Side-chain requirements of a minibinder against a HutD-family protein

A binder that covers exposed β-strands has to fit closely against their nonpolar side chains while accommodating the polar groups around them, which are costly to strip of water. The HutD-family protein from Flavobacteriaceae posed this problem at a site where isoleucines, a phenylalanine and a leucine lay among glutamates and amides. A 64-residue helical minibinder was varied against it, each mutant being built on the current lead and compared with it. All structures and effects on binding described here came from computation, and none from experiment.

Target sequence: MIKISKQNIIPNKWDGGLTYEYFIFPAESKYVERNFDFRISSATIEKVPSNFTKFSGYFRNLVMLDNSLNICRNGLSEDYSKHEIFKFDSNEEIVSNSLGNDFNLMISKRILNHELSIFEGNIIENSDWIILFALSENIIFIDQIEHKLVANDCIVIENFLKNEIELSILSKVILATLNR

Starting binder sequence: MSIEMHFESQREEALFRALYFSAILKRLRANGQNYRRLSRAERDRAADEMAPDFYRRFQAAMRA

Here is the predicted structure of the unmutated complex.
Amino acid sequence: MIKISKQNIIPNKWDGGLTYEYFIFPAESKYVERNFDFRISSATIEKVPSNFTKFSGYFRNLVMLDNSLNICRNGLSEDYSKHEIFKFDSNEEIVSNSLGNDFNLMISKRILNHELSIFEGNIIENSDWIILFALSENIIFIDQIEHKLVANDCIVIENFLKNEIELSILSKVILATLNR
Amino acid sequence: MSIEMHFESQREEALFRALYFSAILKRLRANGQNYRRLSRAERDRAADEMAPDFYRRFQAAMRA
Repeated sequence: MIKISKQNIIPNKWDGGLTYEYFIFPAESKYVERNFDFRISSATIEKVPSNFTKFSGYFRNLVMLDNSLNICRNGLSEDYSKHEIFKFDSNEEIVSNSLGNDFNLMISKRILNHELSIFEGNIIENSDWIILFALSENIIFIDQIEHKLVANDCIVIENFLKNEIELSILSKVILATLNR
Repeated sequence: MSIEMHFESQREEALFRALYFSAILKRLRANGQNYRRLSRAERDRAADEMAPDFYRRFQAAMRA
């Protein structure tokens, strides 16, 4: 299990803002080589309009952390609230008309299945990967062990043995599960 | 009889929820049941049945 905090990440600069890479798997994979199974990042969108980078072979799951989102896709406007999950194919042409900080989970289409939700409460998860991203100050228990989180903290659990992981989550998080 | 549960902090509430969930899981396992295979109604009933006694014991422990 790994805990990643935004303040410990050195961001990469791009034309529209900054990107904080929280986690990439496998560890030897690289974003530019497009050979990863999944990648967790947070981007700061600092200008509008902003074109999202096209990226073949992946699903994208995007959540605005501090603003609503208006995008244009295929000539049509779509609106998403803060903390609502925007799912799209990484090869789509998406133009953002909103500024702000996001959460982004890119998942290879080679991955068997995945789910995302905005979740609080008690649950048992046994997926290969369990990802928790704090939307606010939080207290969570993982198999009865306490973890205090601040907003933008992320926990990544590798669970290839398919153990039943007990989760008790006090406040809303982004919960993602992946099976390879 | 439903009870109202009051906690002095977010941490106290989080601790209660975690310990209570673990207690529910232990009871179900002792009865040969699997939480993940239960319906929502069955999960809620198990939780409701244990809540008053567990909350009282928790509050007593927190004040000790």

In the starting model, the binder's first helix lay across the site. Its Ala14, Leu15 and Ala18 met target Phe141, while its Phe21 and Leu25, with Tyr35 and Arg36 from the following loop, gathered around target Ile124. Binder Arg11 and Arg29 formed salt bridges with target Glu146 and Glu166, respectively.

The substitution p.Tyr35His lowered predicted affinity sharply. The loop tyrosine had rested against target Ile124, whereas the histidine mutant could not be placed on the target with confidence. A smaller, more polar imidazole was probably a poor cover for an aliphatic side chain. The starting design remained the lead.

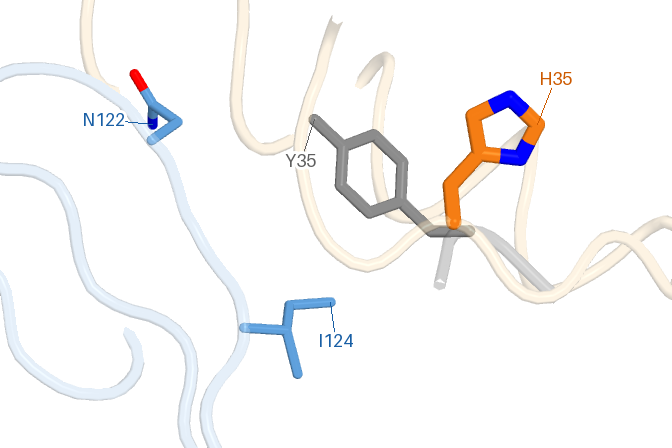
The p.Tyr35His substitution near target Asn122 and Ile124, with the old side chain in gray, the new one in orange and target residues in blue. Each close-up shows one of several predicted models, with close polar atoms joined by dashes; the discussion ignores those that don't recur across predictions.

With p.Ala14Val, in the first helix, predicted affinity was essentially unchanged. Valine kept the alanine's contacts with target Ile139, Phe141 and Leu170 and also reached Ser168, but binder Glu13 lost touch with Leu170. Two additional methyl groups seemed to fit without net benefit, and alanine was retained.

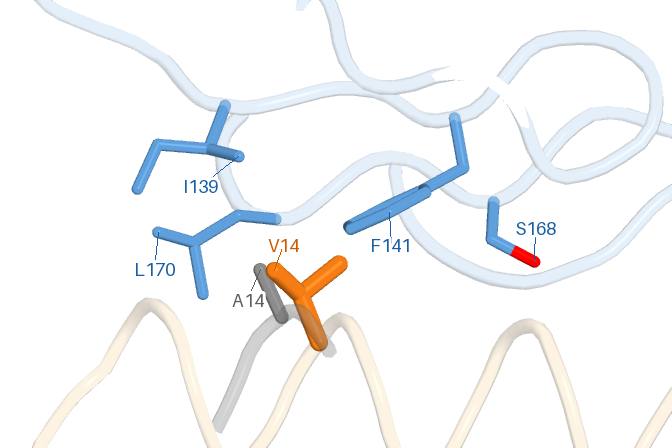
Binder p.Ala14Val with target Ile139, Phe141, Ser168 and Leu170.

The p.Leu19Arg mutant was expected to be a stronger binder and became the current lead. Leucine at this helical position had made no consistent contact with the target. Arginine only grazed target Gln144, but the backbone of neighbouring binder Ala18 gained a hydrogen bond to that glutamine. A long polar side chain may have suited this edge of the site and helped the helix settle.

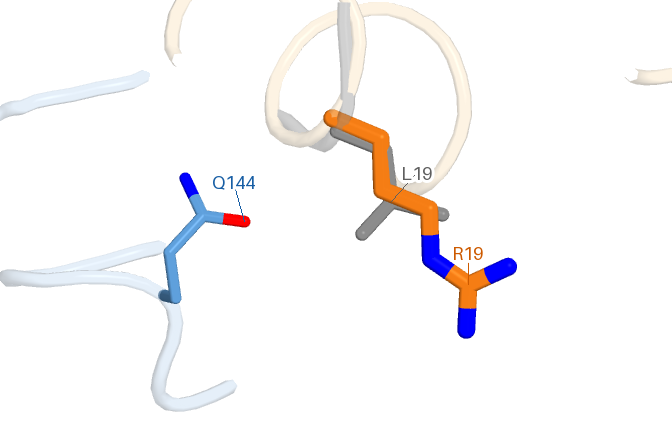
Binder p.Leu19Arg beside target Gln144.

Predicted affinity rose with p.Ile24Leu, which was carried forward. Neither residue engaged the target steadily, so the contacts did not explain the gain. Leucine favors helices more than β-branched isoleucine does, and it may have steadied the first helix.

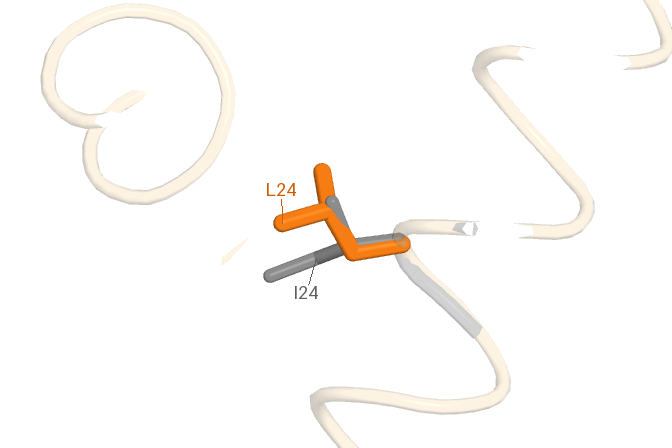
Binder p.Ile24Leu, with no target residue close enough to be drawn.

The p.Arg17Tyr mutant was about as likely to bind as the current lead, by the model, and was not adopted. Arginine had leaned from the first helix onto target Leu170; with tyrosine, that contact gave way to a backbone hydrogen bond with target Asn122. One interaction apparently offset the other.

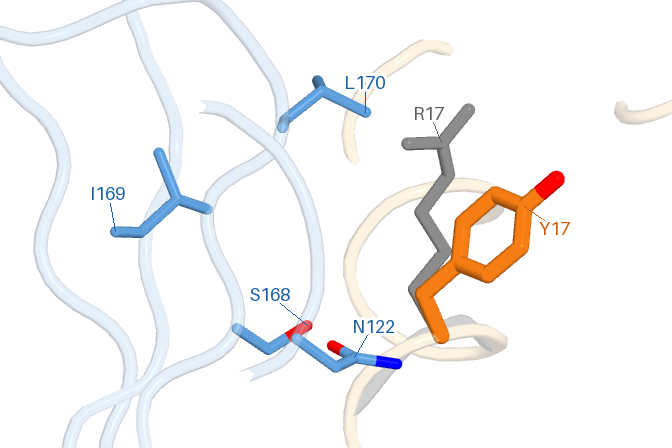
Binder p.Arg17Tyr with target Asn122, Ser168, Ile169 and Leu170.

Introducing p.Ala14Leu gave a lower predicted affinity. Leucine added target Ser168 and Ile169 to the alanine's partners, and farther along, binder Ser22 gained a hydrogen bond to target Glu166 and binder Arg29 a salt bridge to target Glu164. However, binder Glu13 and Arg17 both left target Leu170, and the Ala18 backbone lost a hydrogen bond to target Ser168. The bulkier residue seemed to have shifted the helix, and it was discarded.

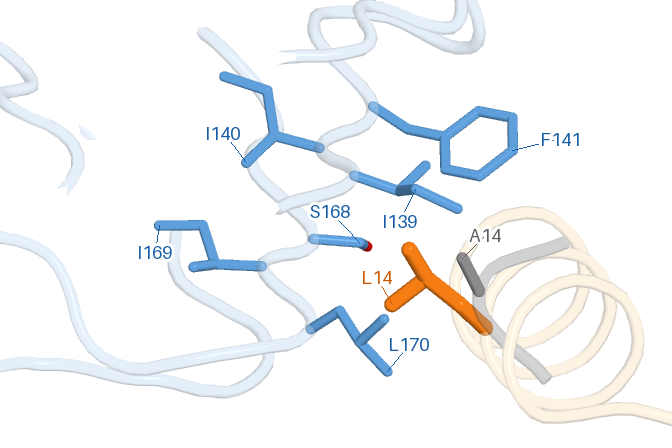
Binder p.Ala14Leu among target Ile139, Ile140, Phe141, Ser168, Ile169 and Leu170.

At the next helical position, p.Leu15Phe was expected to give a weaker binder, and leucine stayed. Both side chains lay against target Phe141, so the contacts offered no clear cause. Aromatic rings can pair favorably, but the larger, more rigid group may have fitted less well here.

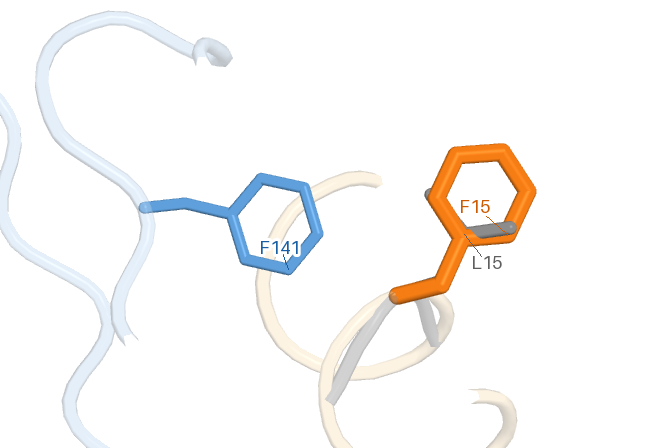
Binder p.Leu15Phe against target Phe141.

The p.Phe21Gln substitution made binding far less likely, by the model, and was rejected. The phenyl ring had extended from the first helix over target Asn122, Ile123 and Ile124; with glutamine, no reliable arrangement of the complex emerged. A flexible amide presumably could not replace that broad nonpolar surface.

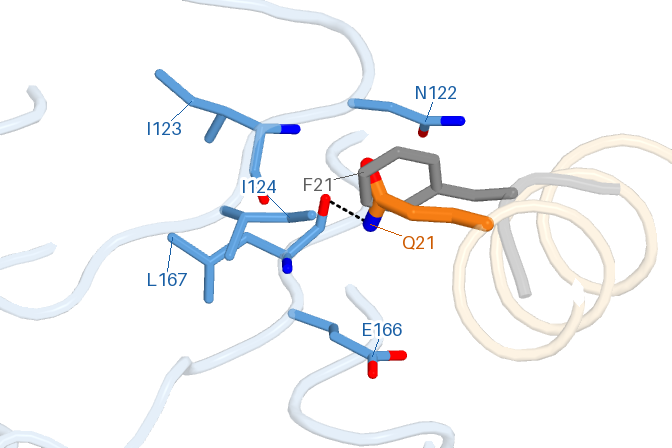
Binder p.Phe21Gln with target Asn122, Ile123, Ile124, Glu166 and Leu167.

For p.Ala18Leu, predicted affinity was much lower, and the lead was unchanged. Alanine had touched target Phe141 while its backbone hydrogen-bonded to target Gln144 and Ser168. The leucine mutant had no dependable binding geometry, which suggested that the helix approached too closely here to admit a large side chain.

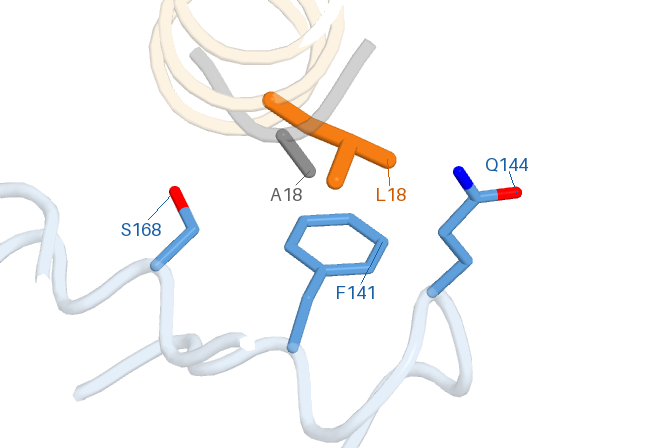
Binder p.Ala18Leu with target Phe141, Gln144 and Ser168.

The p.Phe21Leu mutant was expected to be a far weaker binder and was set aside. Like glutamine, leucine left the binder's placement uncertain. Hydrophobicity alone thus appeared insufficient, and covering target Asn122 through Ile124 probably depended on the size and flatness of the ring.

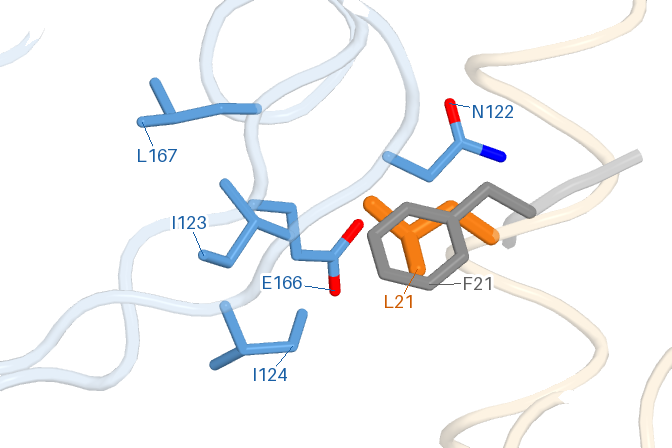
Binder p.Phe21Leu with target Asn122, Ile123, Ile124, Glu166 and Leu167.

Predicted affinity fell with p.Arg19Ala, so arginine was kept. Alanine lost the glancing contact with target Gln144 and made no other. Since arginine had outperformed both leucine and alanine, its reach or charge seemed to matter, beyond the mere removal of an exposed leucine.

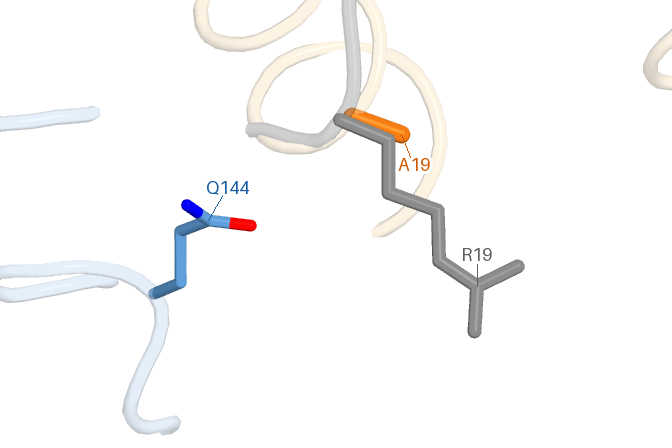
Binder p.Arg19Ala near target Gln144.

With p.Ala14Gly, the model judged binding much less likely, and the lead stood. Glycine lost target Ile139 and only brushed Phe141 and Leu170. Binder Glu13 also left Leu170, and both backbone hydrogen bonds of Ala18 disappeared, although binder Ser22 gained one to target Gln144. Removing the methyl group probably left a gap and loosened the helix. Position 14 therefore appeared to need a small side chain, with leucine too large and glycine too little.

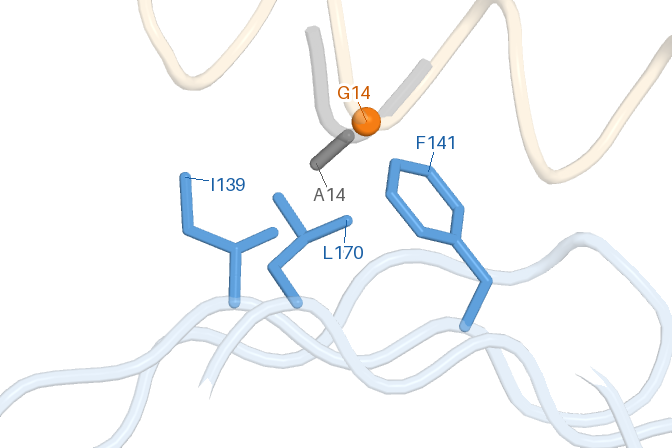
Binder p.Ala14Gly with target Ile139, Phe141 and Leu170.

The double mutant p.Leu15Val/p.Tyr35Phe had about the same predicted affinity as the current lead and was not taken forward. Valine still met target Phe141, phenylalanine still met target Ile124, and binder Arg17 gained a backbone hydrogen bond to target Asn122. The tyrosine hydroxyl seemed dispensable in this combination, although opposing effects of the two substitutions could not be excluded.

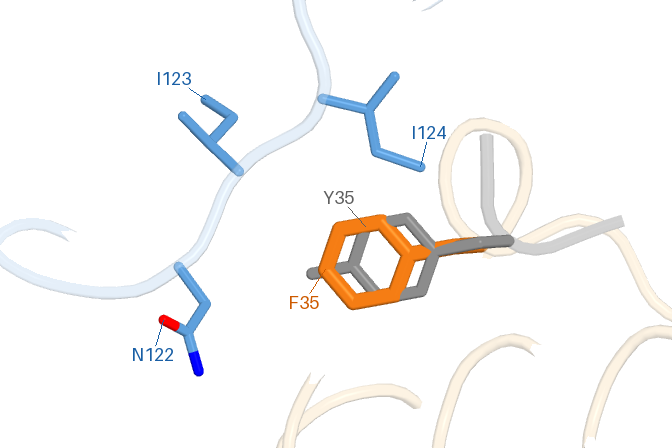
The p.Tyr35Phe substitution of the double mutant, with target Asn122, Ile123 and Ile124.

The p.Ser22Arg substitution raised predicted affinity, and this mutant became the current lead. Serine had contacted target Gln144 from the first helix. Arginine preserved that contact and extended to target Glu166, lying against it and forming a salt bridge. Its length and positive charge plausibly suited this acidic border of the site.

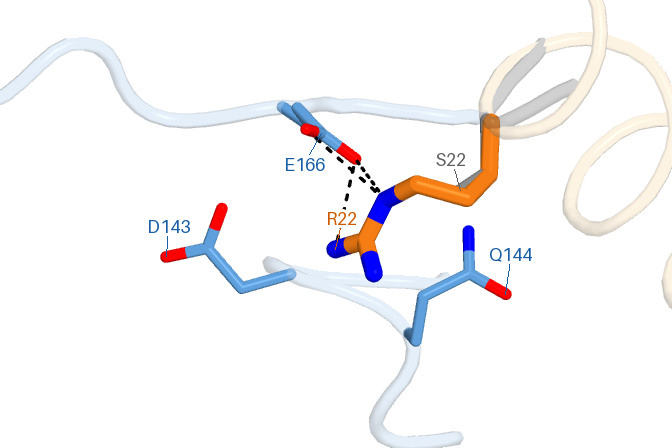
Binder p.Ser22Arg with target Asp143, Gln144 and Glu166.

No appreciable change in predicted affinity followed p.Asn31Gln, and asparagine was retained. Neither amide, at the end of the first helix, made lasting contact with the target, so the extra methylene had little to act on.

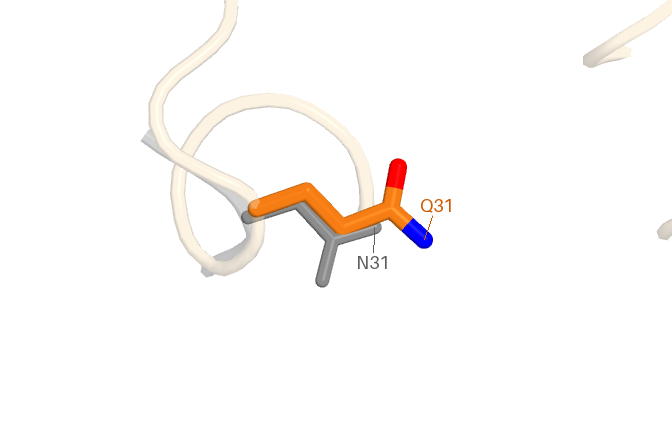
Binder p.Asn31Gln, with no target residue near enough to show.

The p.Tyr20Phe/p.Ala61Glu mutant was more likely to bind, by the model, and replaced the lead. It removed a hydroxyl from the first helix and added a carboxylate to the second, but neither position contacted the target consistently, before or after. An effect on the binder's own fold or charge was possible, and neither substitution could be credited separately.

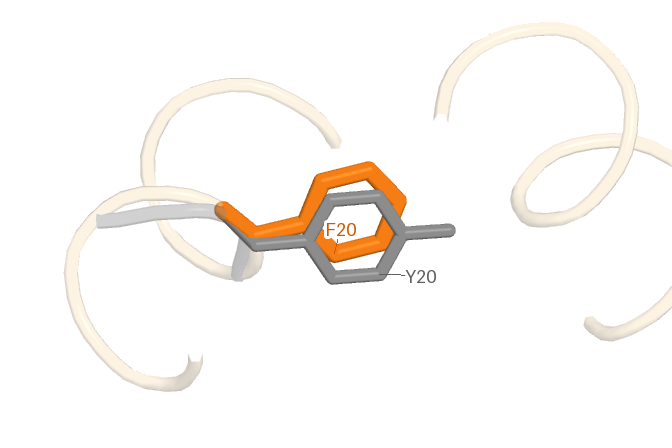
The p.Tyr20Phe substitution of the double mutant, with no target residue in drawing range.

With p.Ile3Phe/p.Pro52Val, predicted affinity stayed about level, and the pair was not adopted. The positions lay in the N-terminal loop and the second helix, and neither the old nor the new side chains engaged the target, consistent with the neutral result.

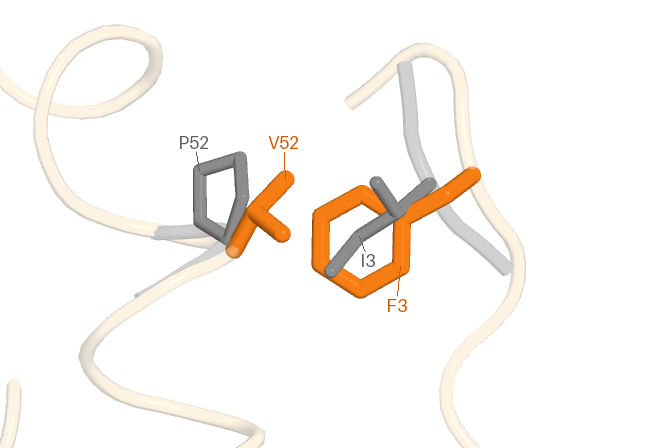
Binder p.Ile3Phe/p.Pro52Val, with no target residue close enough to appear.

The best design overall was p.Leu19Arg/p.Tyr20Phe/p.Ser22Arg/p.Ile24Leu/p.Ala61Glu. Its interface was modelled with confidence, and it was expected to be a much stronger binder than the starting design.

Final binder sequence: MSIEMHFESQREEALFRARFFRALLKRLRANGQNYRRLSRAERDRAADEMAPDFYRRFQAEMRA

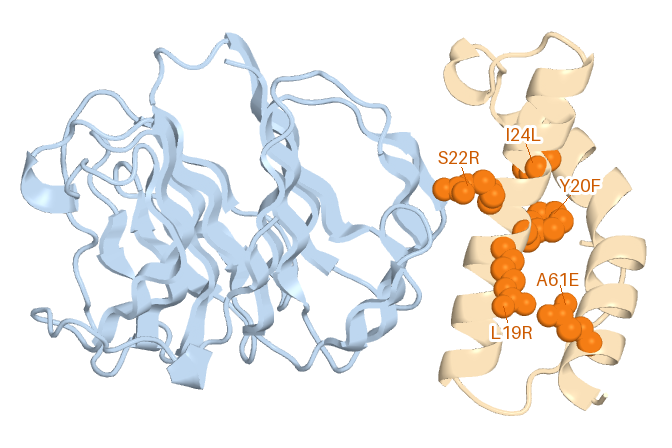
The final complex, with the target in pale blue, the binder in pale orange and side chains that differ from the start as orange spheres.

Taken together, the predictions favored a helix seated closely on two nonpolar patches. Over target Ile139, Phe141 and Leu170, they favored alanine or valine at binder position 14 and an aliphatic residue at 15. Alanine at 18 appeared to let the backbone reach target Gln144 and Ser168. Around target Ile124, they favored phenylalanine at binder position 21 and a six-membered aromatic ring at 35, accompanied by Leu25, which was never varied.

At the polar rim, the predictions favored arginine at binder positions 19 and 22, facing target Gln144 and Glu166. Binder Arg11 and Arg36 also paired with target Glu146 and Glu164 in the final model, although their contributions were untested. Away from the interface, Leu24 and the Phe20/Glu61 pair were preferred for reasons that remained uncertain. The changes to avoid, by the model, were glycine at 14, leucine at 14 or 18, phenylalanine at 15, alanine at 19, loss of the ring at 21 and histidine at 35.